Nanobody design against UPF0122 protein DWX20_04690 from Erysipelotrichaceae

Target sequence: MQSKLYYNSLLDFYEKLLTQKQQEICNFYFRDDLSLQEISELVSTSRAAIHDTIKRCRIELDSYEEKLCMHASYTKRCKLYDKIRKVGSAKVVKLIDQCLDTEID

Starting nanobody, numbered sequentially along the chain: EVQLVESGGGLVQAGGSLGLSCSASGLTSGKYDSGWYRQAPGKQREFVARIDYGGSTGYADTVKGRFTISRDNAKNTVYLQMNSLKPEDTAVYYCSSYEKFRGYYWGQGTLVTVSS

Predicted starting complex, target first:
Amino acid sequence: MQSKLYYNSLLDFYEKLLTQKQQEICNFYFRDDLSLQEISELVSTSRAAIHDTIKRCRIELDSYEEKLCMHASYTKRCKLYDKIRKVGSAKVVKLIDQCLDTEID
Amino acid sequence: EVQLVESGGGLVQAGGSLGLSCSASGLTSGKYDSGWYRQAPGKQREFVARIDYGGSTGYADTVKGRFTISRDNAKNTVYLQMNSLKPEDTAVYYCSSYEKFRGYYWGQGTLVTVSS
Repeated sequence: MQSKLYYNSLLDFYEKLLTQKQQEICNFYFRDDLSLQEISELVSTSRAAIHDTIKRCRIELDSYEEKLCMHASYTKRCKLYDKIRKVGSAKVVKLIDQCLDTEID
Repeated sequence: EVQLVESGGGLVQAGGSLGLSCSASGLTSGKYDSGWYRQAPGKQREFVARIDYGGSTGYADTVKGRFTISRDNAKNTVYLQMNSLKPEDTAVYYCSSYEKFRGYYWGQGTLVTVSS
């Protein structure tokens, strides 16, 4: 089973593809690390309904990553950027940082 | 490297007030969401308060109305003002920060003891 940290990373790429209600509950659960009980008190919704929403969000996020691979590709590129920084000239490192800026902004 | 340092913990009488701060260094974008959590001995860590980069806040029901989270983006510092303290507020308080695409960072914690 994938960790909360992993799904938090997927939310960085895909959260806008979820409904607003899904975003709210998933941000509480994955980003803020609230328990189901804590979330149910904040949004006045049963623990069972929150659990179902989180389950659906995991499935949708997994489907987006399987099709789009934005998180996996970013992770691979970051490893390569780090290797280039270690051997590159100051001019090369500056260009690598510009590449990274285009991916974050 | 990103480091979070909590300060302001200590011993305080019930009914009193205490202000915590969390200073962040090494953040790359300056755009980060922050939160406060606490853990009493023998209990699970629980959510206390959050503040996003835009300043929107949220609180656990147990502290709502008594605690206030705020931030100073120029200083990369997040604050927790705790008023009307109760013995039940005794815990180690941890700050956290999340930088999008970069990850989570946690402080080492600061102890708050509320005596009756």

All structures and outcomes here come from computer prediction, not from an assay.

Trial 1. F101R and Y104V alter CDR3 of the starting nanobody, the first baseline. Phe101 lies against target Asp12, Phe13 and Ile104, while Tyr104 touches target Leu5, Asn8 and Arg31 and hydrogen-bonds to the Arg31 backbone. Together, the swaps produce a large predicted loss in binding. No reliable complex emerges. Losing two aromatic contacts may be responsible, but their effects cannot be separated.

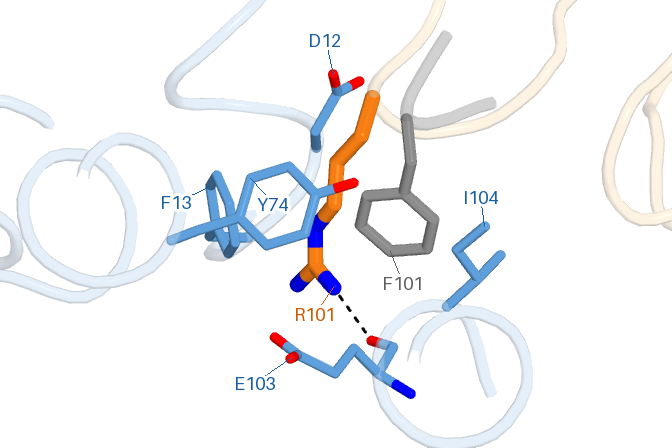
F101R near target Asp12, Phe13 and Ile104, with the old side chain in gray, the new one in orange and target residues in blue. Throughout, dashed lines are the polar contacts of just the one model drawn; only those that persist from model to model count as bonds in the text.

Trial 2. Y104D alone replaces the tyrosine that meets target Leu5, Asn8 and Arg31. Predicted affinity turns out lower, and the binder's placement is uncertain. A short carboxylate may be a poor fit near target Asp32 and Asp33.

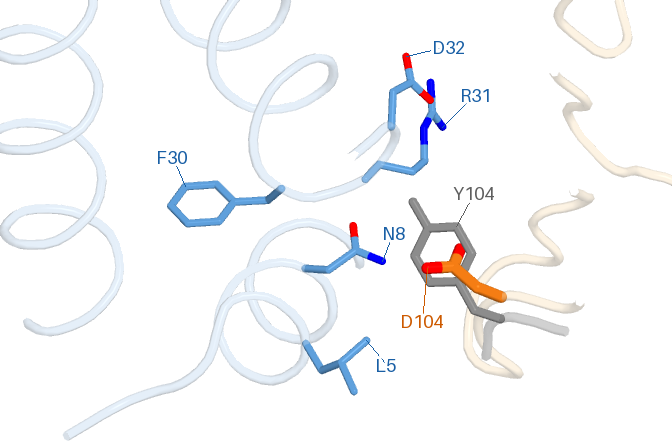
Y104D with target Leu5, Asn8, Arg31 and Asp32.

Trial 3. Y104K swaps that tyrosine, which rests on target Leu5, Asn8 and Arg31, for lysine. The modelled effect on binding is favorable, and this variant becomes the baseline. Lys104 gives up the packing but keeps the hydrogen bond to the Arg31 backbone, and binder Lys100 gains a salt bridge with target Glu15. A long, positive side chain probably suits the acidic surroundings.

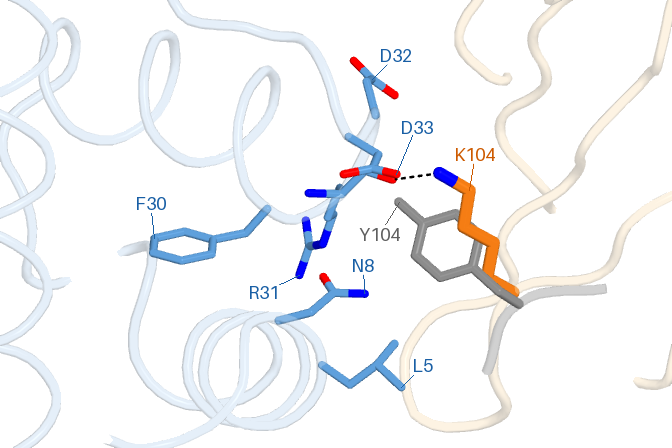
Y104K with target Arg31, Asp32 and Asp33.

Trial 4. Y59W enlarges a CDR2 residue that grazes target Leu42, and K104P removes the lysine bonded to the target Arg31 backbone. The variant is predicted to bind less tightly than the baseline. Trp59 still only grazes Leu42, while Pro104 contacts target Leu5 and lacks the hydrogen bond. Proline, which cannot donate one, is the likelier cause.

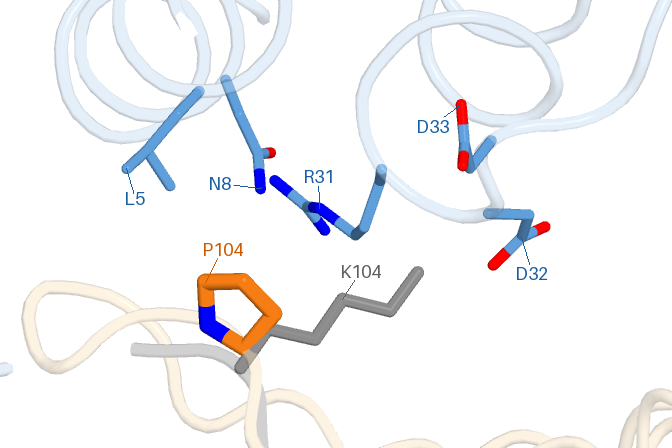
K104P with target Leu5, Asn8 and Arg31.

Trial 5. Y59L changes only the tyrosine skimming target Leu42. It produces no net change in predicted binding, so the baseline stays. Leu59 makes equally little contact, suggesting that this position sits at the rim of the interface.

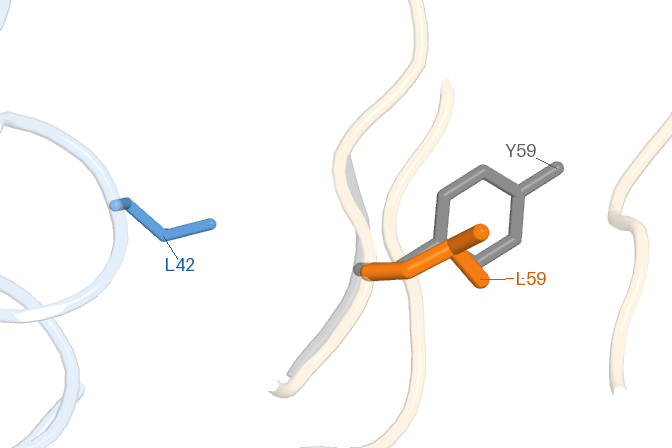
Y59L beside target Leu42.

Trial 6. Y98M and F101N replace two CDR3 aromatics. Tyr98 rests against target Asn8 and Arg31 and hydrogen-bonds to Asp12; Phe101 covers target Asp12, Phe13 and Ile104. Predicted affinity turns out far lower, with no dependable binding arrangement. Changing both residues that hold Asp12 may leave the loop unanchored.

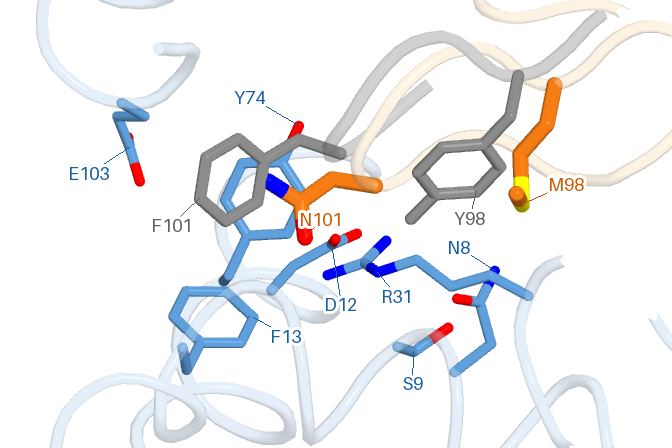
F101N and Y98M with target Asn8, Asp12, Phe13 and Arg31.

Trial 7. Y59M returns to the tyrosine at the edge of target Leu42. The computed effect on binding is neutral, and the swap is not kept. Met59 also just brushes Leu42, again implying that little depends on this side chain.

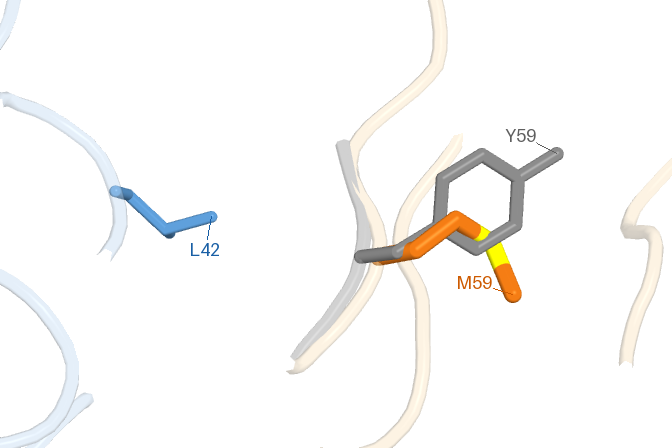
Y59M beside target Leu42.

Trial 8. T28S changes a CDR1 residue with no consistent target contact, and K104T shortens the lysine bonded to the target Arg31 backbone. This variant is expected to bind less tightly than the baseline. Ser28 stays clear of the target, while Thr104 only brushes target Asn8 and Arg31. Threonine is probably too short to preserve the hydrogen bond.

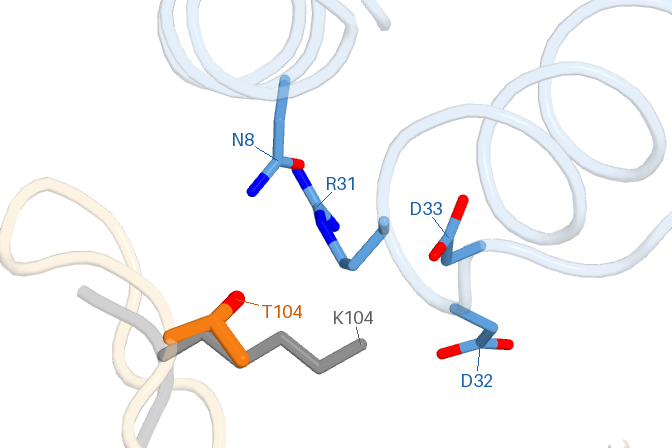
K104T with target Asn8, Arg31 and Asp32.

Trial 9. R50K and Y98D come together. Arg50, in CDR2, leans on target Phe28 and forms a salt bridge with Asp32; Tyr98 contacts target Asn8, Asp12 and Arg31. The pair produces a predicted loss in binding. Lys50 keeps the salt bridge but leaves Phe28, and Asp98 retains only a hydrogen bond to Asn8. Reduced packing at either position, or a negative charge near Asp12, could be the cause.

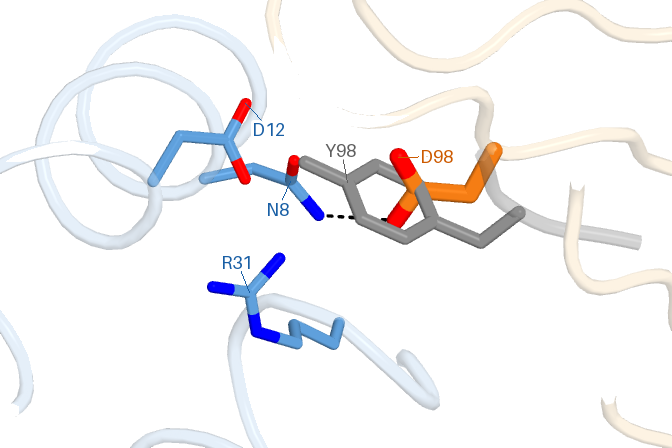
Y98D with target Asn8, Asp12 and Arg31.

Trial 10. Y98E and F101P replace the two aromatics that hydrogen-bond to target Asp12, Tyr98 through its hydroxyl and Phe101 through its backbone. Modelled affinity turns out much lower, and the complex cannot be placed with confidence. Glutamate may repel Asp12, and proline has no backbone NH to offer it.

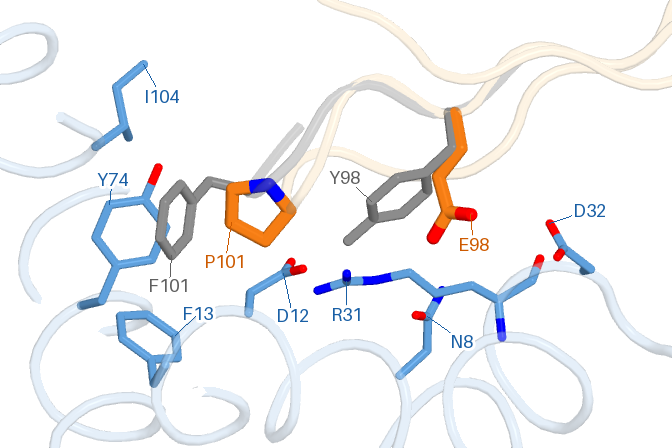
F101P and Y98E, laid onto the earlier design's pose, with target Asp12, Phe13 and Arg31.

Trial 11. Y98R replaces the tyrosine spanning target Asn8, Asp12 and Arg31, and R102E reverses the charge of a CDR3 residue that lightly touches target Asp101 and Ile104. The predicted effect on binding is detrimental. The binder shifts, and Glu102 makes no lasting contact. Arg98 gains a salt bridge with Asp12 but sits close to the positive Arg31, which may offset that gain.

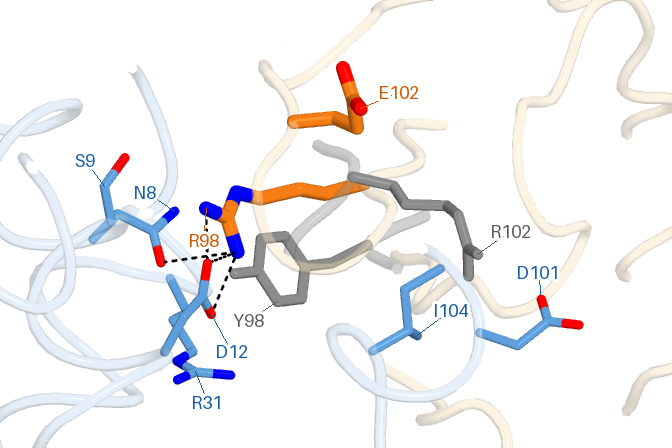
Y98R and R102E with target Asp12, Arg31, Asp101 and Ile104.

Trial 12. S56R changes a CDR2 serine with no regular target contact, and K104D reverses the charge beside the target Arg31 backbone. The variant is predicted to bind far less tightly than the baseline. Its position on the target is unresolved. Trial 2 points to Asp104 as a likely cause, although Arg56 may contribute.

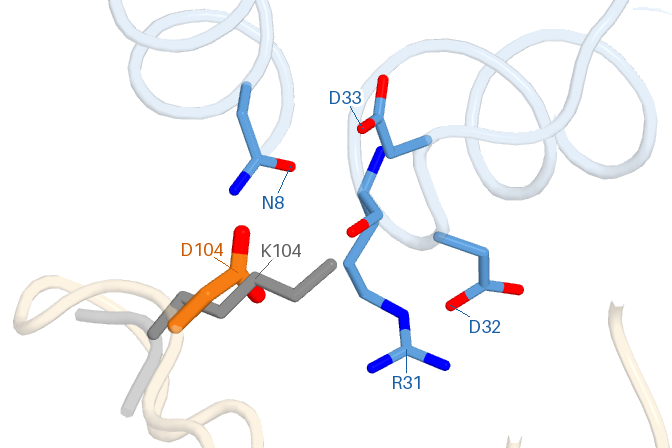
K104D with target Arg31, Asp32 and Asp33.

Trial 13. K104L alone puts a hydrophobic residue in place of the lysine bonded to the target Arg31 backbone. It produces a large predicted loss in binding, with no trustworthy pose. Bulk seems insufficient here: unlike lysine and tyrosine, leucine has no polar tip to donate a hydrogen bond.

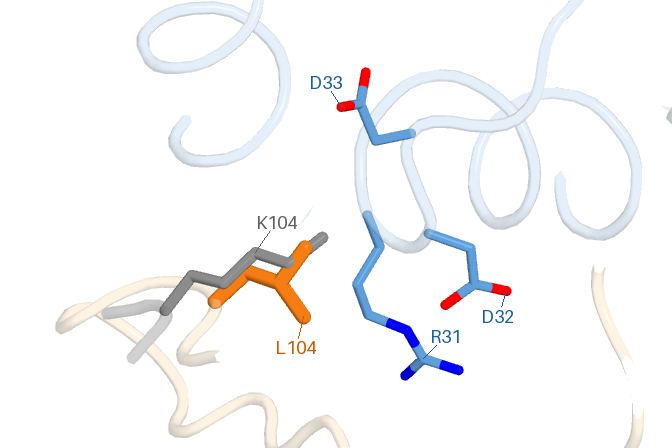
K104L with target Arg31, Asp32 and Asp33.

Trial 14. R50Y replaces the arginine on target Phe28 and Asp32, and Y98F removes the hydroxyl bonded to target Asp12. Predicted affinity turns out essentially unchanged, and the baseline stays. Tyr50 rests on Phe28 and Phe98 on Arg31. The Asp32 salt bridge and the Asp12 hydrogen bond are both gone, so packing may matter more at these positions, though the swaps could be offsetting each other.

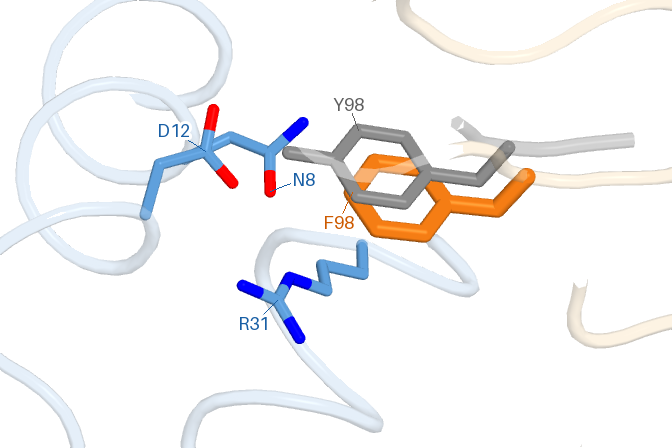
Y98F with target Asn8, Asp12 and Arg31.

Trial 15. Y98R and F101I replace the tyrosine on target Asn8, Asp12 and Arg31 and the phenylalanine on target Asp12, Phe13 and Ile104. The computed effect on binding is strongly detrimental. The binder moves, and Arg98 again pairs with Asp12 while crowding Arg31. Ile101 keeps Asp12 and Phe13 and adds target Ser9, His71 and Tyr74, so the contacts alone do not explain the size of the drop.

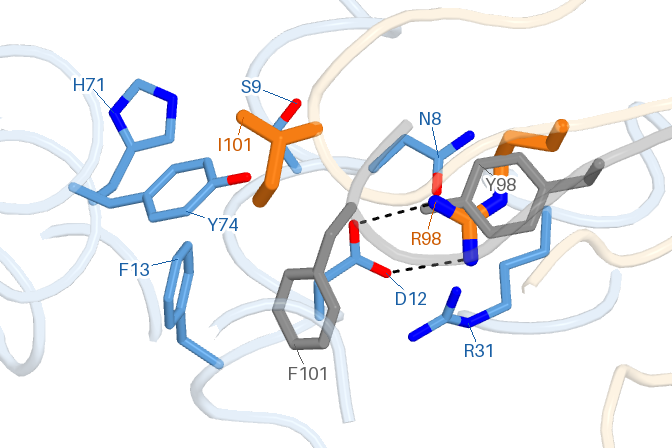
F101I and Y98R with target Asp12, Phe13, Arg31 and Tyr74.

Trial 16. Y98Q removes the ring lying on target Asn8 and Arg31, and K104R exchanges the lysine at the Arg31 backbone for another basic residue. The variant is expected to bind less tightly than the baseline. Arg104 bonds to the backbones of both Arg31 and Asp32, whereas Gln98 only hydrogen-bonds to Asn8. The missing ring is the more plausible cause, though neither swap is tested alone.

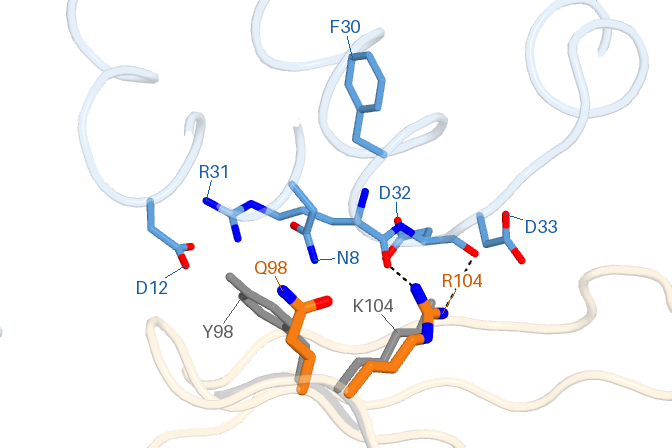
K104R and Y98Q with target Asn8, Arg31 and Asp32.

Trial 17. R50L replaces the arginine on target Phe28 and Asp32, and F101K replaces the phenylalanine on target Asp12, Phe13 and Ile104. The pair produces a predicted gain in binding and joins Y104K in the baseline. Leu50 lies against target Phe28, Asp32 and Leu34. Lys101 keeps Asp12 and Phe13, reaches Tyr74 and hydrogen-bonds to the Glu103 backbone. Leucine plausibly suits the hydrophobic Phe28 and Leu34, and lysine combines a nonpolar stem with a polar tip, but the credit cannot be divided.

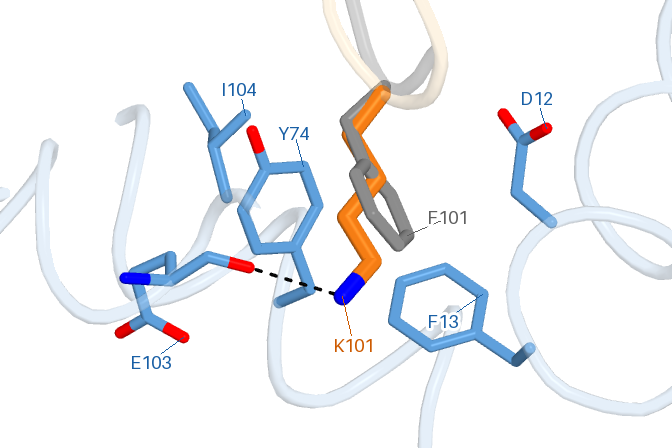
F101K with target Asp12, Phe13, Tyr74 and Glu103.

Trial 18. D33R replaces a CDR1 aspartate salt-bridged to target Arg31, and K100R replaces the CDR3 lysine that touches target Asp12 and pairs with Glu15. Predicted affinity turns out higher, and both swaps enter the baseline. Arg33 lies along target Asn27 and Arg31 and forms a salt bridge with Asp32, which lost its Arg50 partner in the previous trial. Arg100 keeps the Glu15 bridge, though near Arg31, and binder Tyr53 gains a hydrogen bond to Arg31. The renewed pairing with Asp32 may contribute.

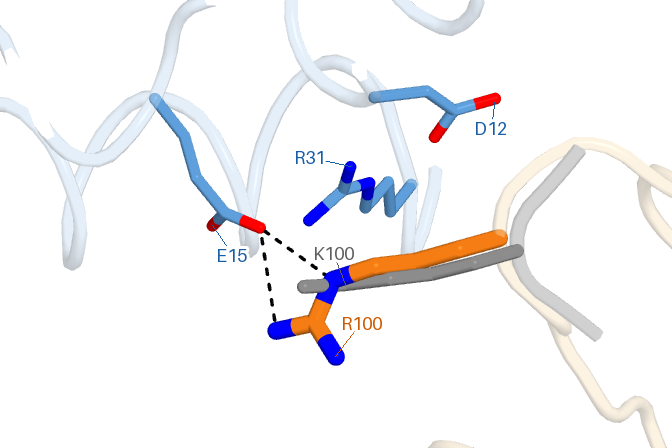
K100R with target Asp12, Glu15 and Arg31.

Trial 19. R33S alone shortens the arginine that contacts target Asn27, Arg31 and Asp32. The modelled effect on binding is detrimental. Ser33 scarcely reaches Asp32, and the bond from binder Tyr53 to Arg31 disappears. This supports a role for the length and charge of Arg33, without revealing what K100R adds.

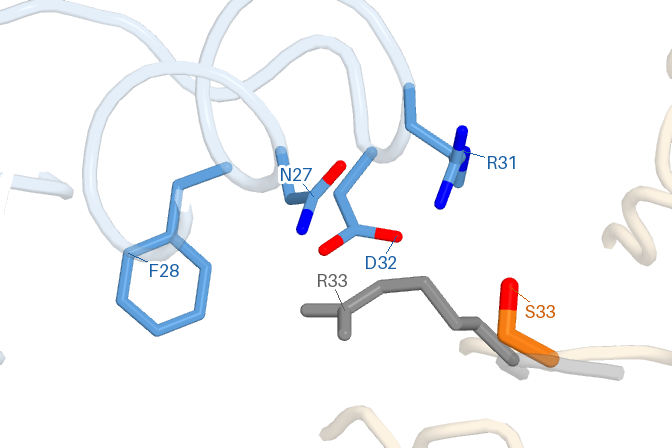
R33S with target Asn27, Arg31 and Asp32.

The best design is that of trial 18, carrying D33R, R50L, K100R, F101K and Y104K. It has a confidently modelled interface and is predicted to bind far more tightly than the starting nanobody.

Final sequence: EVQLVESGGGLVQAGGSLGLSCSASGLTSGKYRSGWYRQAPGKQREFVALIDYGGSTGYADTVKGRFTISRDNAKNTVYLQMNSLKPEDTAVYYCSSYERKRGKYWGQGTLVTVSS

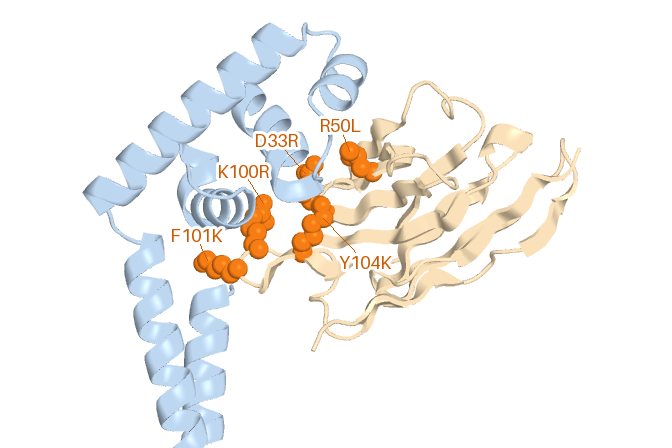
The final complex, with the target in pale blue, the binder in pale orange and side chains that differ from the start as orange spheres.

Against this largely helical, acidic surface, the predictions favor long basic side chains in specific places: binder Arg33 at target Asp32, Arg100 at Glu15, and Lys104 at the backbone of Arg31 and Asp32. Binder position 98 appears to need an aromatic ring against target Arg31. Position 101 works with phenylalanine or, alongside Leu50, lysine, each covering target Asp12 and Phe13 and bonding to Asp12 through its backbone. Position 50 accepts hydrophobic residues at target Phe28, while position 59 is tolerant. The framework contacts, never varied, are Tyr37 with target Asp32, Arg45 with target Asp33, and Phe47 with target Leu34, Glu38 and Leu42.

The predictions disfavor acidic, short or purely hydrophobic residues at binder position 104, and serine at 33. Every variant lacking a ring at 98 also fares worse, as do those with arginine, asparagine, proline or isoleucine at 101, though each carries a second swap. Positive charge alone is not enough, and it seems to help where it can reach an acid or a backbone carbonyl without giving up important packing.